Engineer: The target is a DUF551 domain-containing protein from Chitinophaga lutea: MVLEMRRLSSGETKPASQWISVEACLPEPYTEVYAGSFDDDGEFFQTVCHHTGGEWEGSGISEDSLITHWMPFPEPPKI

The starting antibody Fv is: VH: EVQLVESGGGLMRPGGSLKLSCAASGFTINEYGMSWVRQTPEKRLEWVAYILRGKDKAYYADTEKGRFTISRDNAKNTLYLQLSSLKIEDTAMYYCVRSTKFNNGKLYWGQGTSVTVSS VL: DIKMTQSPSSMYASLGERVTFTCKASQDLLIFVSWFQQRPGKSPKTLIYRLSRLKDGVPSRFSGSGSGQDYSLTISSLEYEDMGVYFCLQNLKYPLTFGGGTKLELK

Predicted structure:
């Protein structure tokens, strides 16, 4: 199922179950996102982190961790 | 297929210097974060130094800062640890360790090279 | 630095027994825990990373679990080749820190 995407701000996509390439754009600095990359075995690894404008920072990564894709957090549910 | 072979260890007196080498095969050393980890005679594992993937920037354990230098030679696909001002407590088996590119906690260990510092 | 405490320093078990290693951290590690096995006379090798993921080639009798400050490695049915020392590692933040190890010996 392909969700329709509406771009609301530079570098941001609505939750559409799509990973955004860092080559296409980066998230706004200090915005928490899911980000990750494939390891040598072809498995995708990710963590919650943010981009500072110069590097990625987050739990379970270092400043030189390879990050190739990111995805914004989904919108909170409506009550 | 990842192989790491350390060499250059030996018996040293306090105050001496020694350069350890780690020959890497099966991967390009500059594409990964690389570490030296040592195992003391009491079998404790201690992280010593880390050189960043694709950069010359490095981090050192607080107790080793200023005495040890981690480096690599990309042409030889080899990691180095320069030990200076050796102390008896530096006696350990020194392992070369490769991370994954994401740094997901999966580590690849070499065979180790032994350094003994005694008077 | 994050402290990692493993106890006991040694344990004995019989073939076929379920064996559990424990590791206590000085803070919540989320999922950023790895486990290593060092057989006698050999270098360490990775068994588990990211809390519960088996490295390729590691037998399925090994499993990892935990949350908060308490983490475990379990061997569901001990085999002779499992003798050695087991270490935990936190990969939450640098500097990376290891537990002191637990030696497993055959009863």
């Amino acid at each position: 199922m392909v969700l329709e995407m509406r771009r609301l701000s530079s570098g941001e996509t609505k939750p559409a179950s799509q990973w955004i390439s860092v080559e296409a754009c980066l998230p706004e600095p200090y915005t928490e996102v899911y980000a990750g990359s494939f390891d040598d075995d072809g498995e995708f690894f990710q963590t919650v982190c943010h981009h500072t404008g110069g590097e990625w920072e987050g739990s379970g990564i270092s400043e030189d961790s390879l990050i190739t894709h990111w995805m914004p957090f989904p919108e909170p549910p409506k009550i | 297929e990842v192989q790491l072979v350390e060499s250059g260890g030996g018996l040293m007196r306090p105050g001496g210097s020694l350069k350890l080498s780690c020959a890497a095969s099966g991967f390009t050393i500059n594409e990964y974060g690389m570490s030296w980890v040592r195992q003391t005679p009491e079998k404790r594992l201690e992280w010593v130094a880390y050189i960043l993937r694709g950069k010359d920037k490095a981090y050192y354990a607080d107790t080793e800062k200023g005495r040890f230098t981690i480096s690599r030679d990309n042409a030889k696909n080899t990691l180095y640890l320069q030990l200076s001002s050796l102390k008896i407590e530096d006696t350990a088996m020194y392992y070369c360790v490769r991370s994954t590119k994401f740094n997901n906690g999966k580590l690849y260990w070499g065979q180790g090279t032994s350094v003994t510092v005694s008077s | 630095d994050i402290k990692m405490t493993q106890s006991p320093s040694s344990m004995y078990a019989s073939l076929g027994e379920r064996v559990t290693f424990t590791c206590k951290a000085s803070q919540d590690l989320l999922i950023f825990v790895s486990w290593f096995q060092q057989r006698p006379g050999k270098s360490p090798k990775t068994l588990i990373y990211r809390l519960s993921r088996l490295k390729d080639g590691v037998p399925s009798r090994f499993s990892g679990s935990g949350s908060g400050q308490d983490y475990s490695l379990t061997i569901s049915s001990l085999e002779y080749e499992d003798m050695g020392v087991y270490f935990c590692l936190q990969n939450l933040k640098y500097p990376l820190t290891f537990g002191g190890g637990t030696k497993l010996e055959l009863k």

Where does it sit?

Analyst: Across strands and loops spanning target Ala35 to Thr47 and Gly58 to Ile67, where acidic residues accompany hydrophobic Phe45, Ile61 and Ile67. All structures and binding effects here are computed predictions, not measurements. Binder residues carry HC or LC, for heavy or light chain, and the rest are the target's. Numbering is sequential along each chain. Each candidate is built on the template, the best design so far, and replaces it only if better.

Engineer: How do HC p.Asn103Arg, LC p.Phe32Asn and LC p.Arg50Asn look for binding?

Analyst: Poor; predicted binding deteriorates. HC Asn103 hydrogen-bonds to Ser62, Asp64 and Ser65, whereas arginine only grazes that loop. LC Asn32 trades packing for a hydrogen bond to Ser59, and LC Asn50 largely lets go of Phe45 and Gln46. Any of these could contribute.

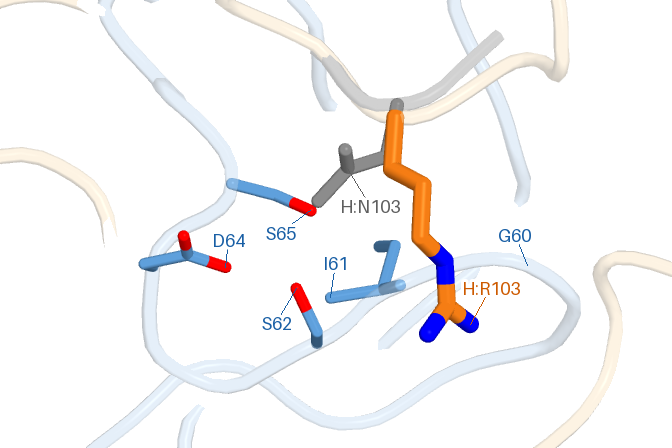
HC p.Asn103Arg near Ser62, Asp64 and Ser65, with the old side chain gray, the new orange and target residues blue. Only one of the repeated predictions is pictured each time, with dashes for its possible hydrogen bonds; the discussion ignores those that don't recur across predictions.

Engineer: Do LC p.Arg53Lys and LC p.Leu92Gly improve or worsen binding?

Analyst: They are predicted to worsen it. Lysine keeps the Glu43 salt bridge but leaves Phe45. Glycine keeps the backbone bond to Gly60 but has no side chain to rest against Ser59. Lost packing is a plausible cause.

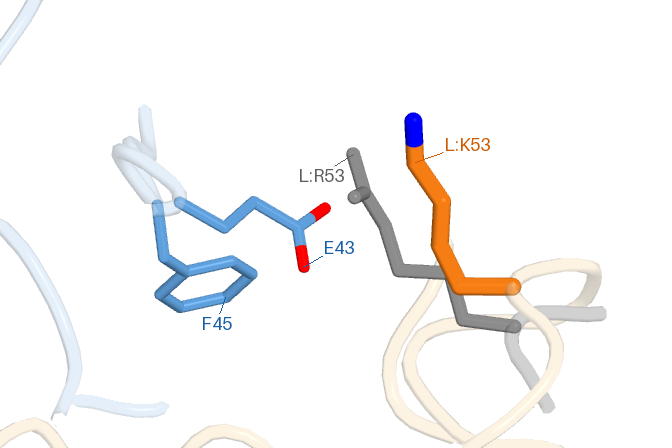
LC p.Arg53Lys beside target Glu43 and Phe45.

Engineer: Would HC p.Arg98Asp with LC p.Leu30Phe count as affinity-maturing?

Analyst: No, predicted affinity erodes sharply. HC Arg98 pairs with Asp40, which aspartate would probably repel, while LC Leu30 only brushes Ser59. The candidate cannot be placed reliably, so its contacts are unknown.

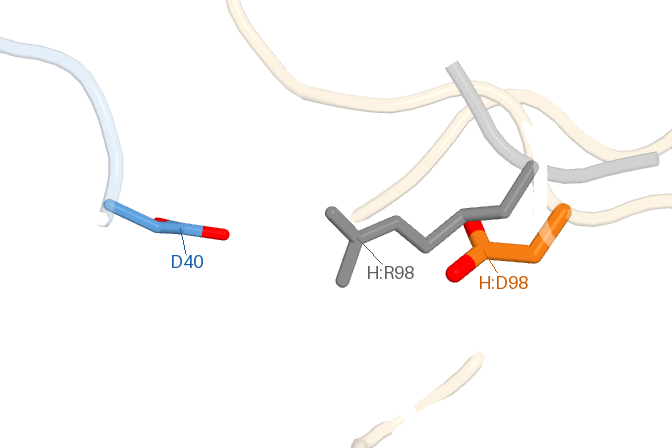
HC p.Arg98Asp with target Asp40.

Engineer: Does the candidate with HC p.Phe102Tyr and LC p.Arg53Lys outperform the template?

Analyst: No, they are predicted to perform alike, so the template stays. Tyrosine preserves the ring's packing against Gly36, Phe45, Gln46, Ile61 and Ile67, and hydrogen-bonds to the Thr47 backbone. Lysine here retains both Glu43 and Phe45. Both swaps appear to conserve the relevant chemistry.

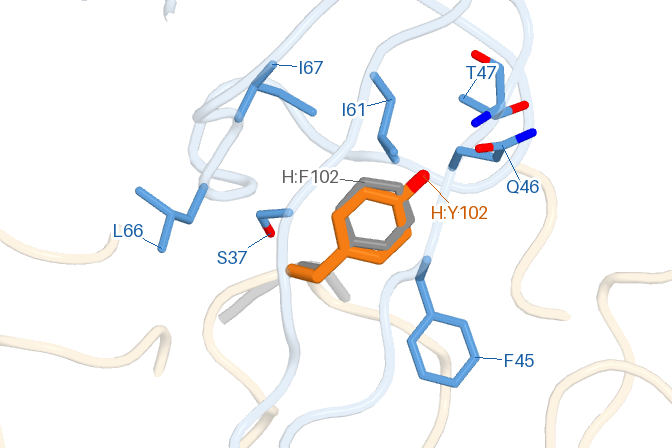
HC p.Phe102Tyr among target Phe45, Thr47, Ile61 and Ile67.

Engineer: Predict which way HC p.Tyr50Trp, HC p.Tyr59His and HC p.Phe102Leu shift affinity.

Analyst: Downward, in the prediction. Tryptophan and histidine keep the hydrogen bonds to Asp64 and Glu63, though histidine loses packing. Of the residues around the HC Phe102 ring, leucine packs against only Phe45, suggesting that it underfills the pocket.

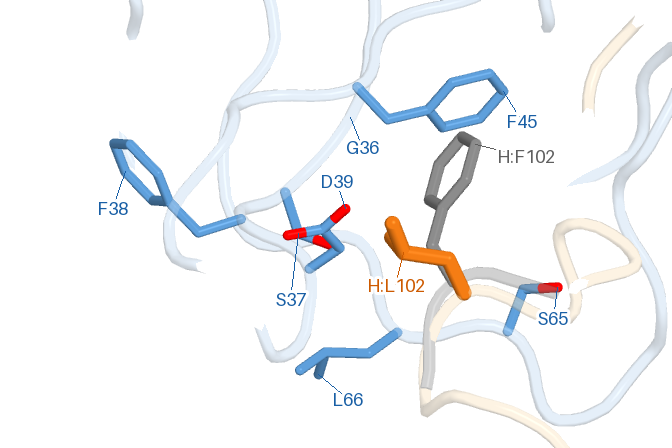
HC p.Phe102Leu near target Gly36, Phe45 and Ser65.

Engineer: How do HC p.Ser99His and LC p.Leu92Glu look?

Analyst: Promising: predicted binding improves, and both enter the template. Glutamate keeps leucine's Ser59 packing and Gly60 backbone bond, and adds a hydrogen bond to Ser59, whose hydroxyl may suit a polar partner. HC position 99 makes no lasting contact either way, but could act indirectly.

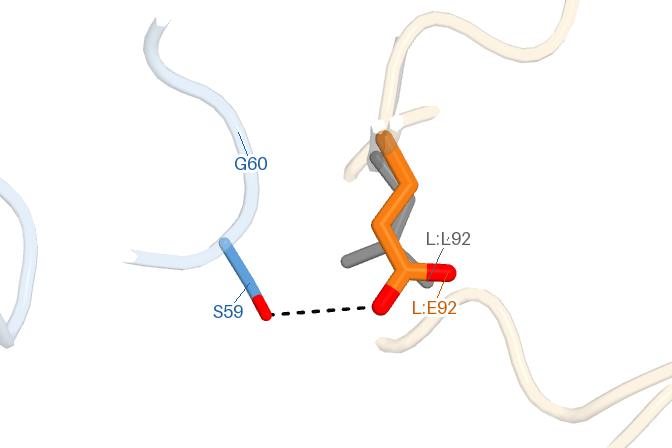
LC p.Leu92Glu beside target Ser59 and Gly60.

Engineer: Do HC p.Lys101His, HC p.Asn104Met and LC p.Tyr94Asp improve or worsen binding?

Analyst: They improve it in the model, and all three carry forward. HC His101 keeps Leu66 and adds a backbone hydrogen bond to Asp39. Methionine settles against Ser65, where asparagine only skimmed Asp39 and Phe45, and LC Asp94 still meets Ser62. HC Thr100 now engages Asp39 and Asp40, and HC Arg53 gains a salt bridge to Asp64. Some hydrogen bonds disappear, so the benefit may reflect a repositioned loop.

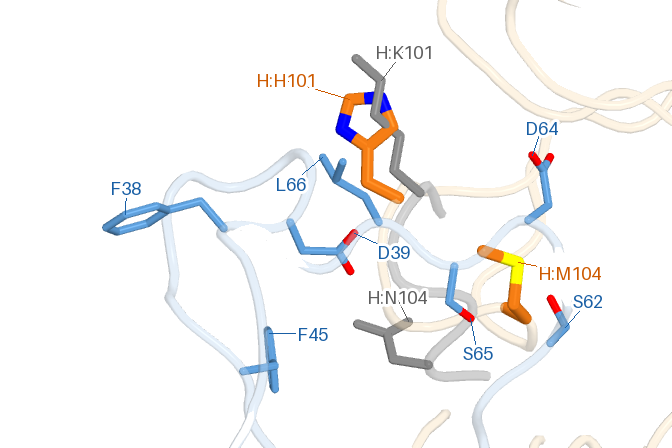
HC p.Lys101His and HC p.Asn104Met near target Asp39, Ser65 and Leu66.

Engineer: Would HC p.Asn103Leu, HC p.Met104Ser and HC p.Tyr108Lys mature affinity?

Analyst: No, computed affinity falls steeply. In this template, HC Asn103 hydrogen-bonds to Asp39 and HC Tyr108 to Asp40. Both bonds go, as does methionine's Ser65 contact. Leucine and serine lie against Phe45, but that apparently cannot replace polar pairing with the aspartates.

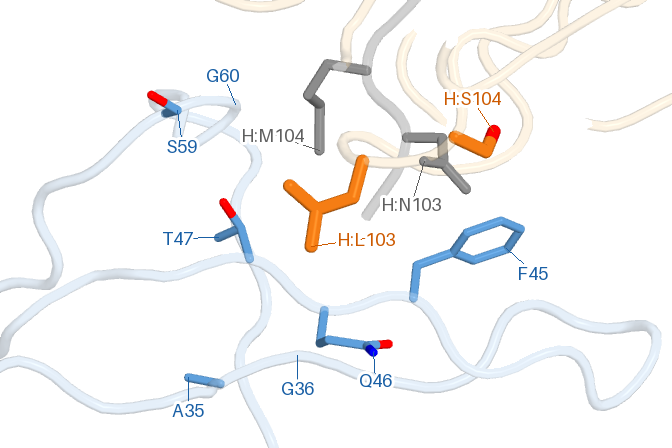
HC p.Asn103Leu and HC p.Met104Ser near target Phe45, Gln46 and Thr47.

Engineer: With HC p.Leu52Lys, HC p.His101Lys and HC p.Met104Leu, is binding more or less avid?

Analyst: Less avid, by prediction. HC Lys52 adds a salt bridge to Glu63, but HC positions 100 and 101 lose their Asp39 hydrogen bonds, and HC Leu104 contacts Asp39 and Phase45 instead of Ser65. The loop's arrangement may matter more than an extra charge pair.

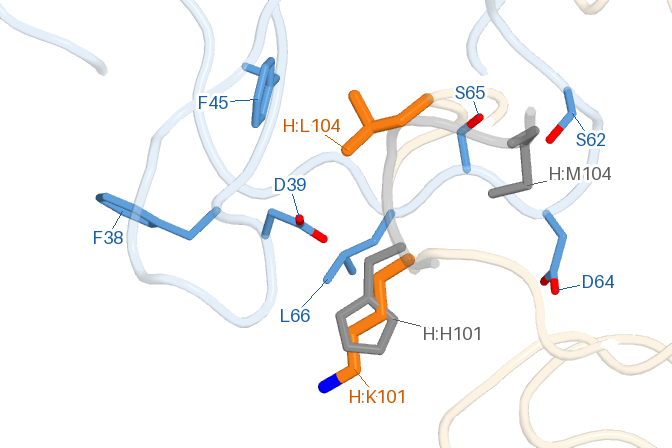
HC p.His101Lys and HC p.Met104Leu near target Asp39, Phe45 and Leu66.

Engineer: Does combining HC p.Gly33Asn, HC p.His101Trp and HC p.Asn103Tyr outperform the template?

Analyst: No, it is predicted to underperform badly. The glycine sits close to Asp64, and the other two positions bond to Asp39. Every replacement is larger, so crowding is plausible, but there is no trustworthy structure to confirm it.

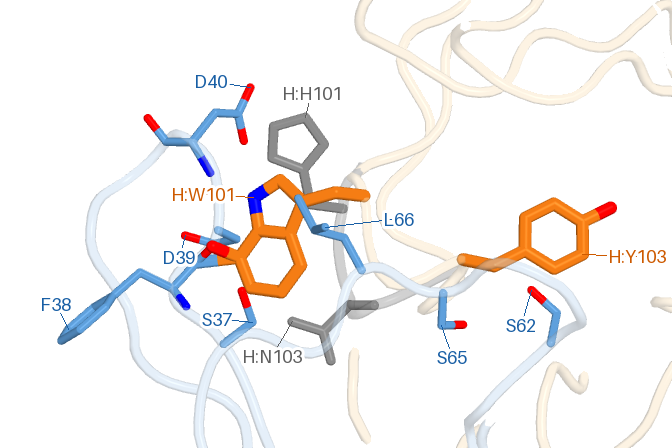
HC p.His101Trp and HC p.Asn103Tyr with target Asp39, Ser65 and Leu66.

Engineer: Which way do HC p.Thr100Asn, LC p.Glu92Asp and LC p.Asp94Glu shift affinity?

Analyst: Downward; affinity is expected to drop. LC Asp92, shorter than glutamate, scarcely reaches Ser59 and Gly60. HC Asn100 bonds to Asp39 and Asp40 but lacks threonine's packing, while LC Glu94 keeps Ser62. Charge is conserved, which points to reach and shape.

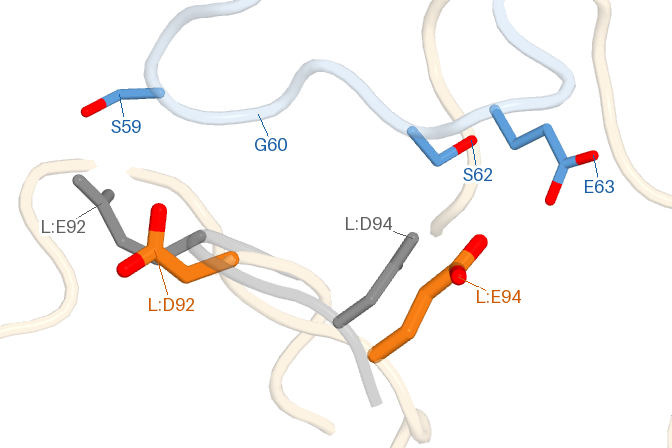
LC p.Glu92Asp and LC p.Asp94Glu beside target Ser59, Gly60 and Ser62.

Engineer: How do HC p.Tyr32Asn and HC p.Phe102Gly look?

Analyst: Very poor; modelled binding deteriorates greatly. Asparagine turns a faint Asp40 contact into a hydrogen bond, but glycine removes the ring from the hydrophobic pocket, and neighbouring HC His101 loses its backbone bonds. An empty pocket and a floppier loop are likely causes.

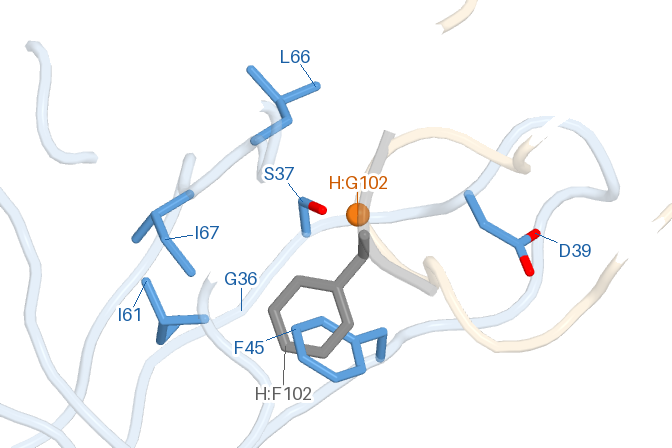
HC p.Phe102Gly among target Phe45, Ile61 and Ile67.

Engineer: Do HC p.Tyr32Leu and LC p.Phe32Tyr improve or worsen binding?

Analyst: They worsen predicted binding greatly. Leucine gives up only a faint Asp40 contact, and tyrosine keeps Ser59 and Gly60 while adding a hydrogen bond to Thr47. Those contacts don't explain the drop, though HC Phe102 and HC Asn103 losing their Asp39 bonds might.

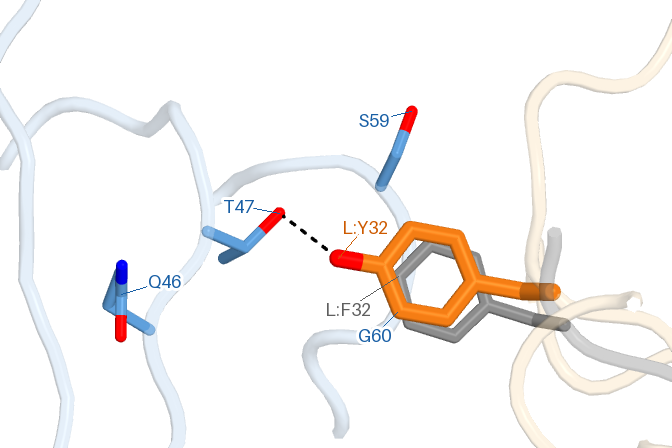
LC p.Phe32Tyr near target Thr47, Ser59 and Gly60.

Engineer: Are HC p.Lys57Asn, LC p.Phe32Met and LC p.Tyr49Gly affinity-maturing mutations?

Analyst: No, together they severely erode predicted affinity. Asparagine forfeits the Glu63 salt bridge, methionine meets Phe45 instead of Ser59 and Gly60, and glycine drops light contacts with Asp41 and Phe45. HC Arg53 also loses its salt bridge, suggesting a wider shift.

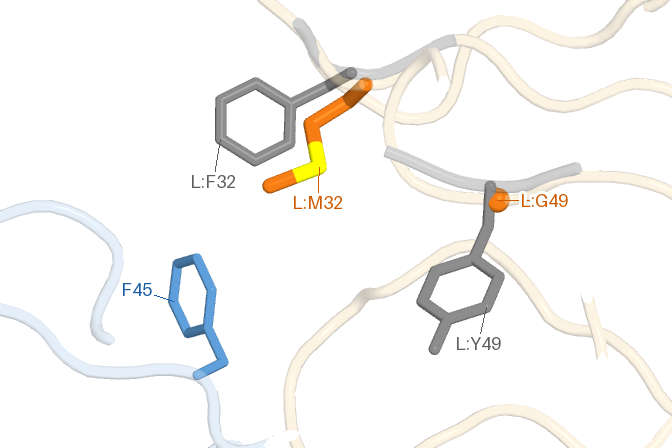
LC p.Phe32Met and LC p.Tyr49Gly near target Phe45, with the old binder laid onto the new pose.

Engineer: Does the candidate with HC p.Arg53Glu and LC p.Phe32Tyr bind more or less avidly?

Analyst: Far less avidly, the prediction says, and no dependable pose emerges. HC Arg53 pairs with Asp64 and rests on Leu66, so glutamate probably brings repulsion. However, LC Tyr32 also appears in an earlier candidate that fares badly, and may share the blame.

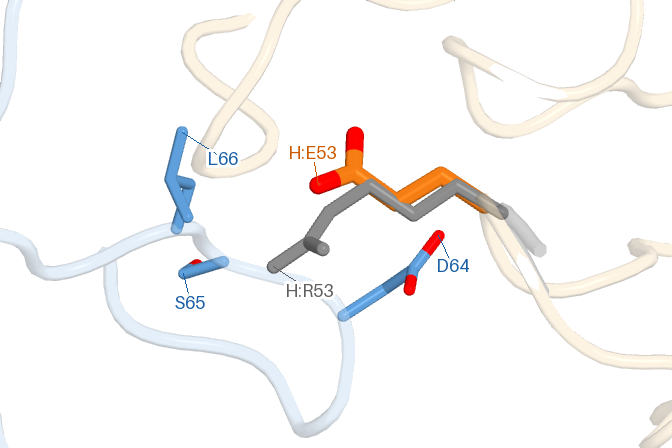
HC p.Arg53Glu near target Asp64 and Leu66, with the candidate laid onto the template's pose.

Engineer: Do HC p.Gly33Arg, HC p.Tyr108Arg and LC p.Asp94Gln outperform the template?

Analyst: No, predicted binding is much weaker. The arginines form salt bridges with Asp64 and Asp41, and glutamine keeps Ser62. But HC position 108 releases Asp40, HC Tyr50 leaves Asp64, and HC Arg53 loses its salt bridge. The added charges seem to displace existing partners.

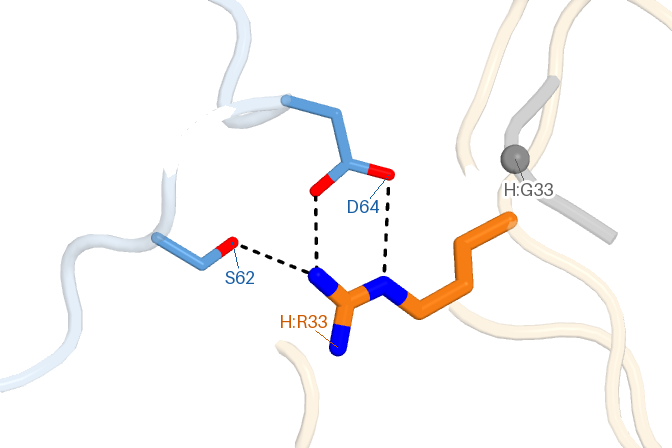
HC p.Gly33Arg beside target Ser62 and Asp64.

Engineer: Which design is best overall?

Analyst: The one carrying HC p.Ser99His, HC p.Lys101His, HC p.Asn104Met, LC p.Leu92Glu and LC p.Tyr94Asp. It is predicted to bind far better than the start, with a confidently modelled interface: VH: EVQLVESGGGLMRPGGSLKLSCAASGFTINEYGMSWVRQTPEKRLEWVAYILRGKDKAYYADTEKGRFTISRDNAKNTLYLQLSSLKIEDTAMYYCVRHTHFNMGKLYWGQGTSVTVSS VL: DIKMTQSPSSMYASLGERVTFTCKASQDLLIFVSWFQQRPGKSPKTLIYRLSRLKDGVPSRFSGSGSGQDYSLTISSLEYEDMGVYFCLQNEKDPLTFGGGTKLELK

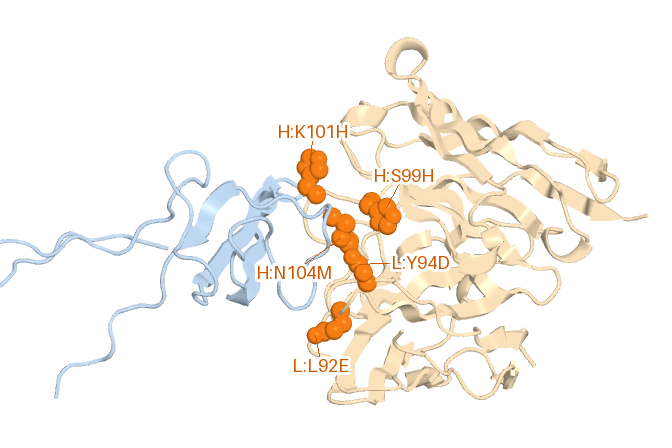
The final complex, with the target pale blue, the binder pale orange and mutated side chains as orange spheres.

Engineer: What does this target want from a binder?

Analyst: The mutations come in groups, so individual roles are inferred. The predictions favor an aromatic ring at HC 102, against Phe45, Ile61 and Ile67. Around Asp39 and Asp40, they favor hydrogen bonds from HC Thr100, HC Asn103, HC Tyr108 and the HC His101 backbone, with HC Met104 resting on Ser65. They also favor keeping HC Arg98, HC Arg53 and HC Lys57 opposite Asp40, Asp64 and Glu63, and placing LC Phe32 and the long, polar LC Glu92 against Ser59 and Gly60.

They disfavor shrinking HC 102, enlarging HC 33 or HC 103, replacing LC Phe32, reversing the charge of the paired arginines, and adding salt bridges at the expense of existing hydrogen bonds and packing.